A lone tyrosine, on a helix near the start of the chain, marks this site on a BACK domain-containing protein from Strongyloidea. The design set against it is a 77-residue minibinder.

Target sequence: MKSKEYLKNLREDTFIRLISSTELLIIEGEMDVYNMIKMWIFLDEKPHAAALPEADFQRQMSETLASYPEGQLFVKHAGLFAALRLHHITTTIASLKTVENDHLIPKDVLNAVMVDQWKTTLANEENPSA

Starting binder: SLSSPRDKEEMLSFALAQFAMGMPIDPIVMALRFRELGSEEIALDVVREFLESVYGSEEEVERLFREVEREVERERR

Structure prediction before any mutation:
């Protein structure tokens, strides 16, 4: 699959600029942005993995990313995660479970986004025409 | 602004990565957004190369690219 070689070619600062364009990435596609970030980070750590068969790539990606302390890669690549719109991810159970199980985004960051969404929902119910 | 030959290569690489991951890409939207990040000339070059890379039919590529050019021209007015 060629997506790995294309993604590996991106410098981090250019990648951040590209994914920060809201019109290039739609709301329904935010998990795709997350998966692109995840894959890019793995390839930054292990560039030679781009040549692996798909099953080996996926296995090594999961093992490598899980080997870091929670939040370490999140802080290292803070610019990429800042471009990610987490409030679009926390709206579905399937997306949330995937992101939680990857251990890339700290649980307290995810929890803060969900609390914020809950507060917004309550505010809209109390003042829907504001 | 993304205007160098390296920037063009990275714009194309991003679009191809997005497509290869199964993410939807509208070539008109691509042209308009890459124009904002760089120049119209570079954006159209990237879109043409993208279309040539992902579609097997030269006829389909030309049809789509003419539509992209038309919409980019319309958005200038």

All structures and binding effects here come from computation, not experiment. Each variant makes one edit to the current lead, meaning the best binder so far, initially the starting design.

Problem. Arg6, in the binder's first helix, hydrogen-bonds to the backbone of target Asn9 and lies near the like-charged target Arg11. Is Arg6Asn predicted to undermine what the current lead does well?

Solution. Yes, it undermines it and is dropped. The variant cannot be placed reliably on the target. Asparagine may be too short to keep the hydrogen bond.

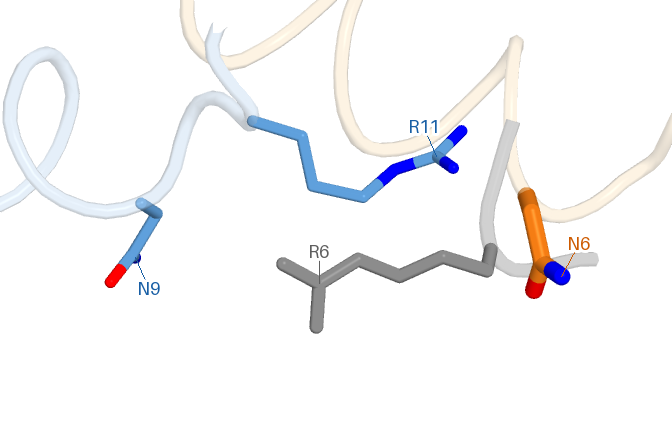
Arg6Asn, with the old side chain gray, the new one orange, and target Asn9 and Arg11 blue. Throughout, dashed lines are the polar contacts of just the one model drawn; only those that persist from model to model count as bonds in the text.

Problem. Binder Met21, in the first helix, rests against target Met36. How is Met21Thr expected to fare compared with the current lead?

Solution. It fares worse, and no dependable model of the complex emerges. Short, branched threonine probably lacks methionine's flexible reach.

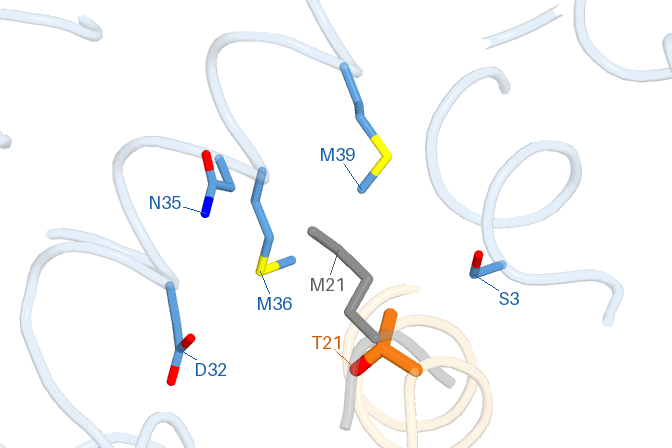
Met21Thr beside target Asp32, Asn35 and Met36.

Problem. Met23, in a binder loop, contacts target Asp32 and Met36. Is Met23Tyr predicted to be affinity-enhancing, affinity-reducing or affinity-neutral?

Solution. Affinity-neutral in the model, so methionine stays. Tyrosine meets target Asp32 and hydrogen-bonds to it but leaves target Met36, while binder Ala17 loses target Leu7. The gain and losses may cancel.

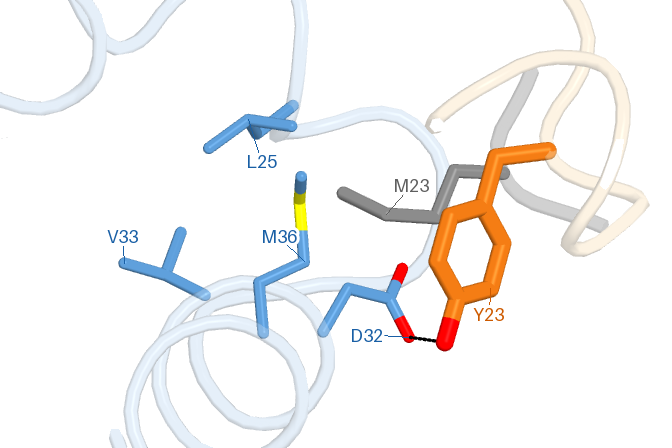
Met23Tyr beside target Asp32 and Met36.

Problem. Phe34, in the binder's second helix, grazes target Leu18 and Leu24. Does Phe34Val undermine the current lead's predicted binding?

Solution. Yes, it does, and the variant's placement is uncertain. Such light contacts hardly explain the loss, though the ring may support the binder's own packing.

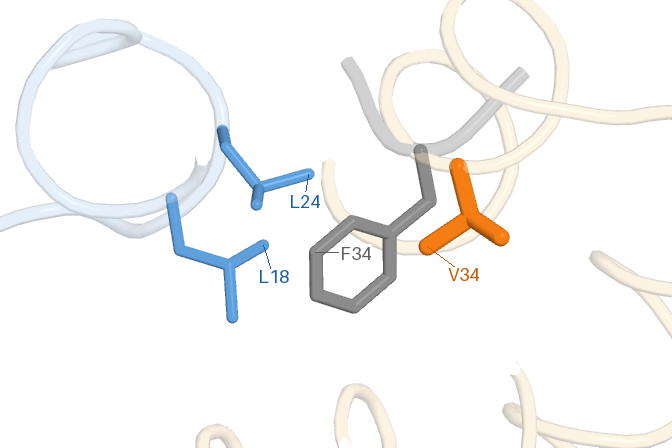
Phe34Val beside target Leu18 and Leu24.

Problem. Met21Ile puts another hydrophobic residue where the binder's first helix meets target Met36. How does it fare in the prediction?

Solution. It fares worse than the current lead, with no clear binding arrangement. Isoleucine and threonine both branch near the backbone, which suggests that shape matters here beyond hydrophobicity.

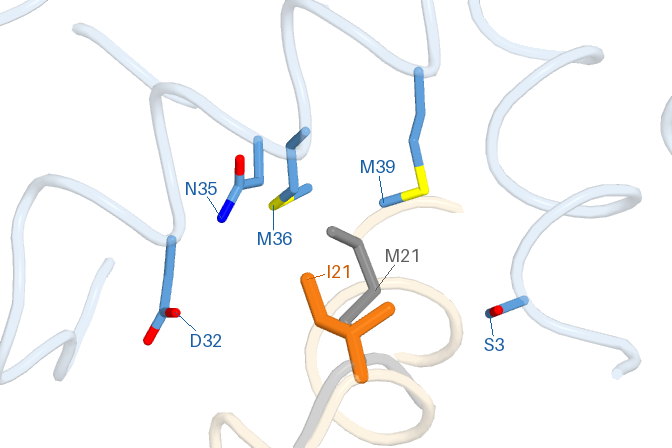
Met21Ile beside target Asp32, Asn35 and Met36.

Problem. Binder Val29, in the second helix, only brushes target Glu23. Does Val29Glu enhance, reduce or preserve computed affinity?

Solution. It enhances computed affinity and is carried into the current lead. Glutamate makes only glancing contact with target Ile26, so the contacts leave the gain unexplained.

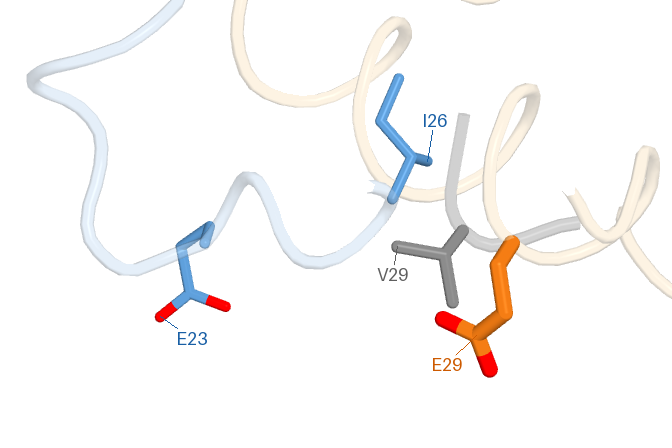
Val29Glu beside target Glu23 and Ile26.

Problem. Binder Phe14, in the first helix, nestles among target Leu10, Phe15, Leu18, Ile19 and Met36. Is Phe14Leu expected to undermine the current lead?

Solution. Yes, severely, and no trustworthy complex results. Leucine is hydrophobic but probably too small to cover this patch as the ring does.

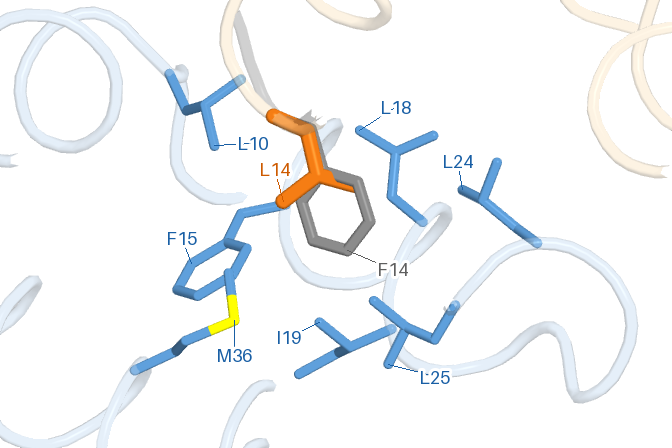
Phe14Leu among target Leu10, Phe15, Leu18, Ile19 and Met36.

Problem. Binder Glu10, in the first helix, lies against target Leu10, forms a salt bridge with target Arg11, and hydrogen-bonds to that arginine's backbone and to target Thr14. How is Glu10Pro predicted to fare?

Solution. It fares far worse than the current lead, and its position on the target is unresolved. Proline cannot supply those polar bonds and may also distort the helix.

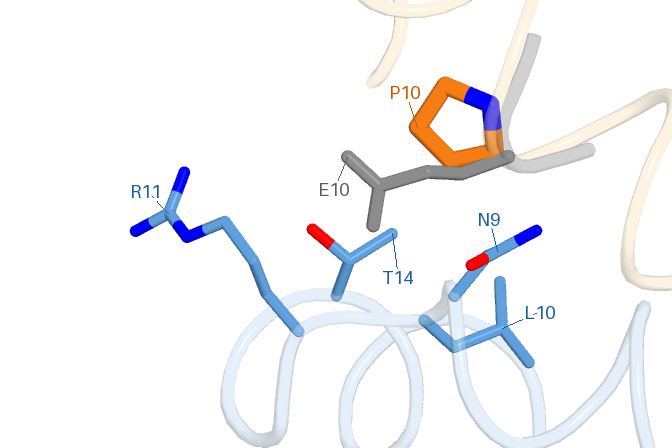
Glu10Pro beside target Leu10, Arg11 and Thr14.

Problem. Binder Phe34, in the second helix, now just skims target Leu18. How would you categorise the modelled effect of Phe34Met on affinity?

Solution. It is modelled as affinity-reducing, although methionine gains contact with target Leu25. Since valine also falls short, a bulky, rigid ring may be what helps here.

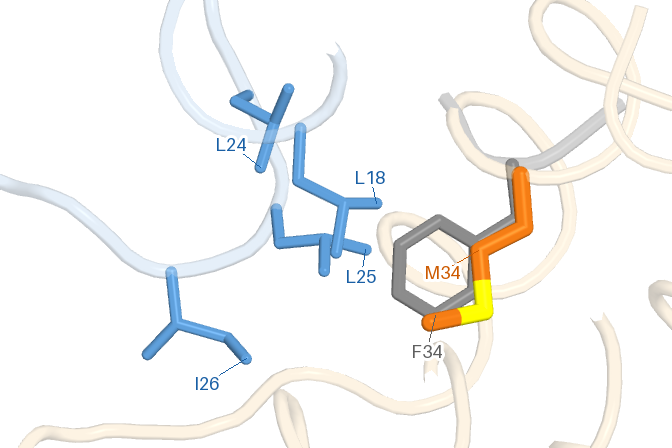
Phe34Met beside target Leu18 and Leu25.

Problem. Phe14Met replaces the binder's ring amid target Leu10, Phe15, Leu18, Ile19 and Met36 with a flexible chain. Does it undermine the current lead's computed binding?

Solution. Yes, by a wide margin, leaving the bound arrangement in doubt. Flexibility apparently cannot substitute for a broad aromatic face.

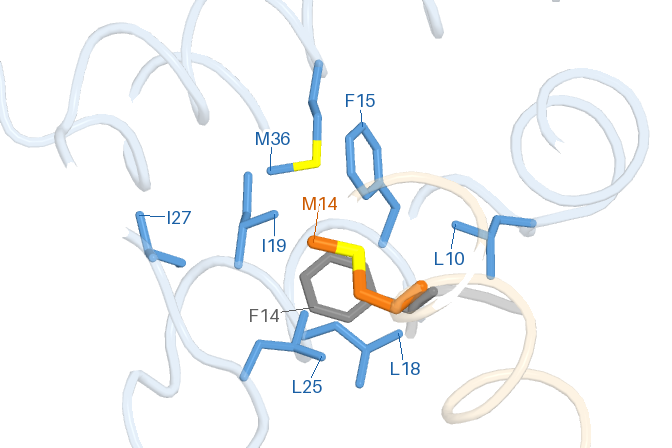
Phe14Met among target Leu10, Phe15, Leu18, Ile19 and Met36.

Problem. Binder Arg6 bonds to the backbone of target Asn9 and now leans on target Arg11 despite their like charges. How is Arg6Glu expected to fare against the current lead?

Solution. It fares worse. Glutamate finds no lasting partner on the target, and binder Ser13 loses its hydrogen bond to target Asn9. Arginine's reach and hydrogen-bond donors seem to outweigh any repulsion.

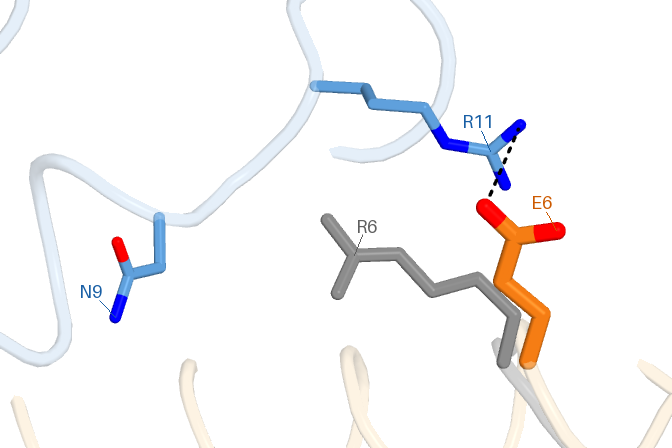
Arg6Glu beside target Asn9 and Arg11.

Problem. Binder Gln18, in the first helix, sits against target Ile26 and Ile27. Is Gln18Met predicted to be affinity-enhancing, affinity-reducing or affinity-neutral?

Solution. Strongly affinity-enhancing by prediction, so it joins Val29Glu in the current lead. Methionine settles against target Met36, binder Met21 gains target Asn35, and binder Arg6 stops leaning on target Arg11. Trading a polar amide for a nonpolar chain probably extends the hydrophobic cluster around the target's methionine.

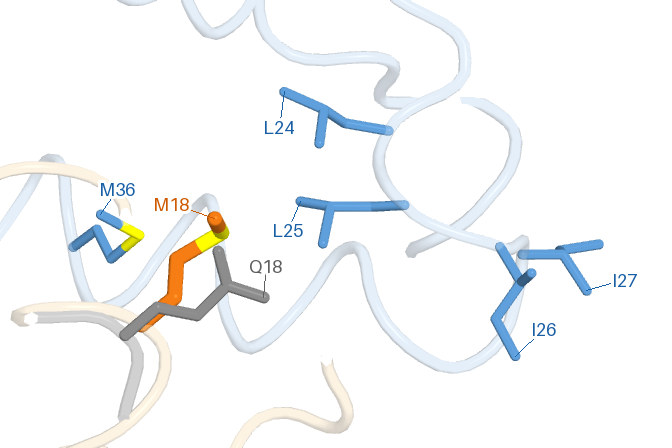
Gln18Met beside target Ile26, Ile27 and Met36.

Problem. Binder Leu37, in the second helix, presses on target Leu18. Is Leu37Lys expected to undermine what the current lead does well?

Solution. Yes, it greatly undermines it. Lysine hydrogen-bonds to the backbone of target Arg17, but the leucine contact disappears, as does binder Arg6's bond to target Asn9. A charge likely suits this hydrophobic spot poorly.

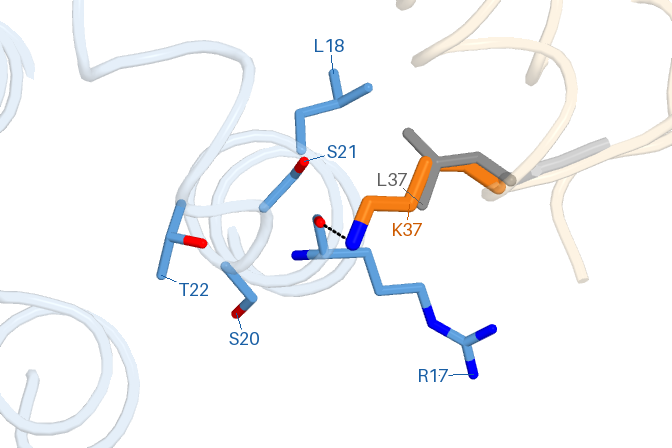
Leu37Lys beside target Arg17 and Leu18.

Problem. Binder Phe14 now touches target Leu24 as well as target Leu10, Phe15, Leu18, Ile19 and Met36. How does Phe14Ile fare in the model?

Solution. It fares far worse than the current lead, without a convincing fit. Together with leucine and methionine, this suggests that the patch needs the ring's size and flatness.

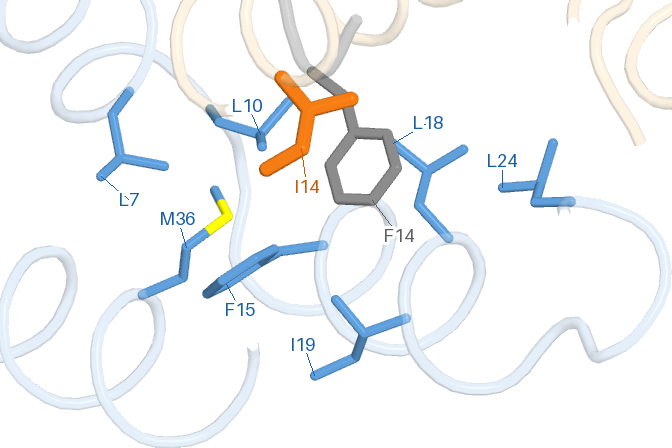
Phe14Ile among target Leu10, Phe15, Leu18, Ile19, Leu24 and Met36.

Problem. Binder Leu16, in the first helix, lies against target Tyr6. Does Leu16Tyr enhance, reduce or preserve predicted affinity?

Solution. Predicted affinity is about the same, so leucine stays. The new ring also meets target Tyr6, apparently adding little to what leucine provides.

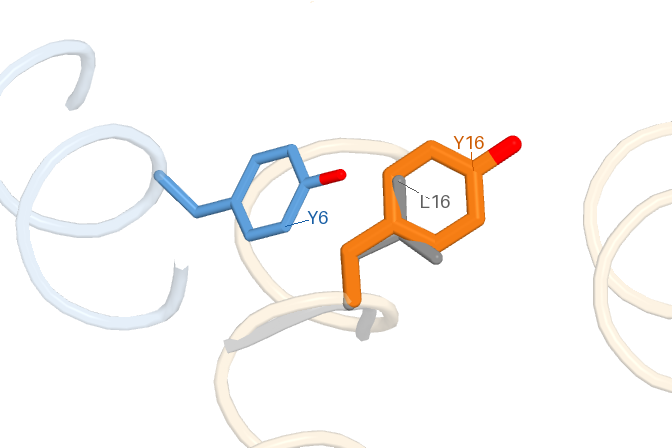
Leu16Tyr beside target Tyr6.

Problem. Binder Ala20, in the first helix, contacts target Ser3. Does Ala20Glu undermine the current lead's modelled binding?

Solution. No, it builds on it and is carried forward. Glutamate keeps target Ser3 and reaches target Lys2 and Tyr6. Its length probably helps, and its charge may suit the lysine, although no salt bridge appears.

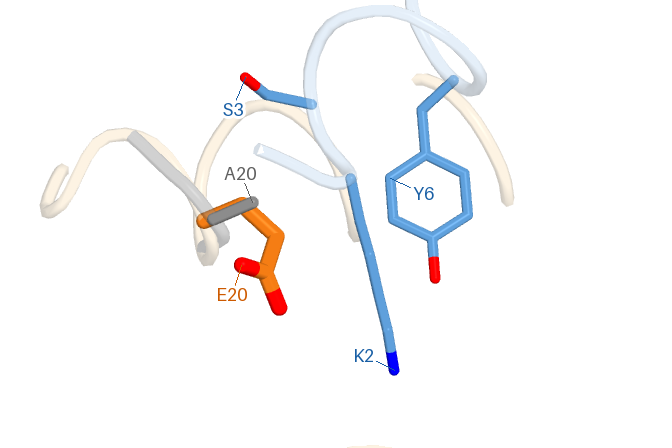
Ala20Glu beside target Lys2, Ser3 and Tyr6.

Problem. Binder Glu10 still touches target Leu10 and holds target Arg11 and Thr14 through its salt bridge and hydrogen bonds. How is Glu10Ile predicted to fare against the current lead?

Solution. It fares far worse, and the complex cannot be modelled with confidence. Isoleucine fits a helix more easily than proline, so losing the carboxylate is the likely shared cause.

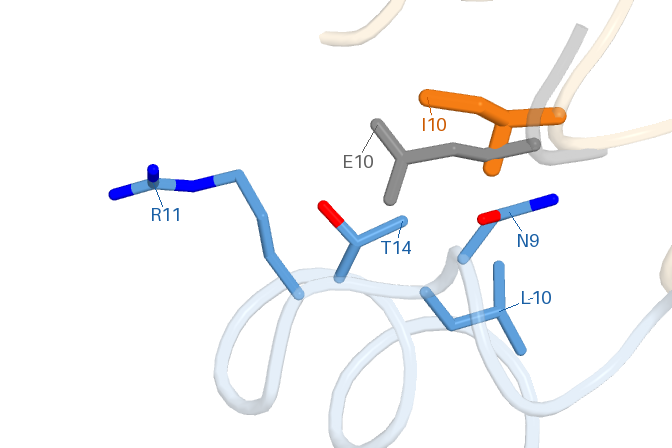
Glu10Ile beside target Leu10, Arg11 and Thr14.

The best design overall is Gln18Met/Ala20Glu/Val29Glu. It is predicted to bind far better than the starting design, through a confidently modelled interface.

Final binder: SLSSPRDKEEMLSFALAMFEMGMPIDPIEMALRFRELGSEEIALDVVREFLESVYGSEEEVERLFREVEREVERERR

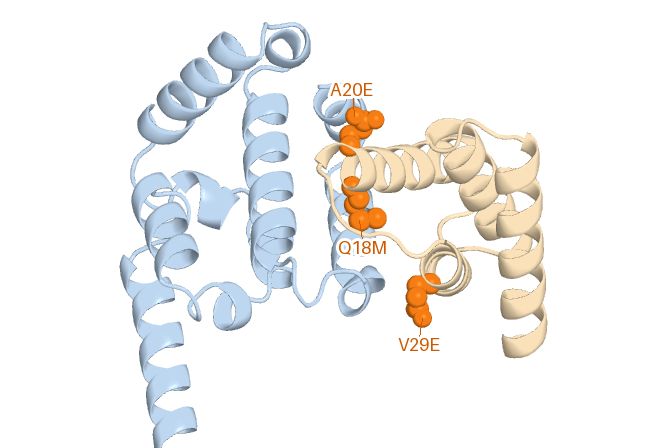
The final complex, with the target pale blue, the binder pale orange and the Gln18Met/Ala20Glu/Val29Glu side chains as orange spheres.

The predictions favor a binder anchored by aromatic Phe14 in the hydrophobic patch around target Phe15, acidic Glu10 at target Arg11 and Thr14, and nonpolar Leu37 on target Leu18. They also favor flexible, unbranched hydrophobic chains at binder positions 18 and 21, both meeting target Met36, and a glutamate at position 20 reaching target Lys2 and Tyr6.

Binder Arg6 and Phe34 are worth keeping, and Glu29 helps for reasons that remain unclear. Binder positions 16 and 23 accept tyrosine without benefit. The edits to avoid, by these predictions, are aliphatic replacements for either phenylalanine, removal of the carboxylate at position 10, lysine at 37, branching near the backbone at 21, and shorter polar residues at 6.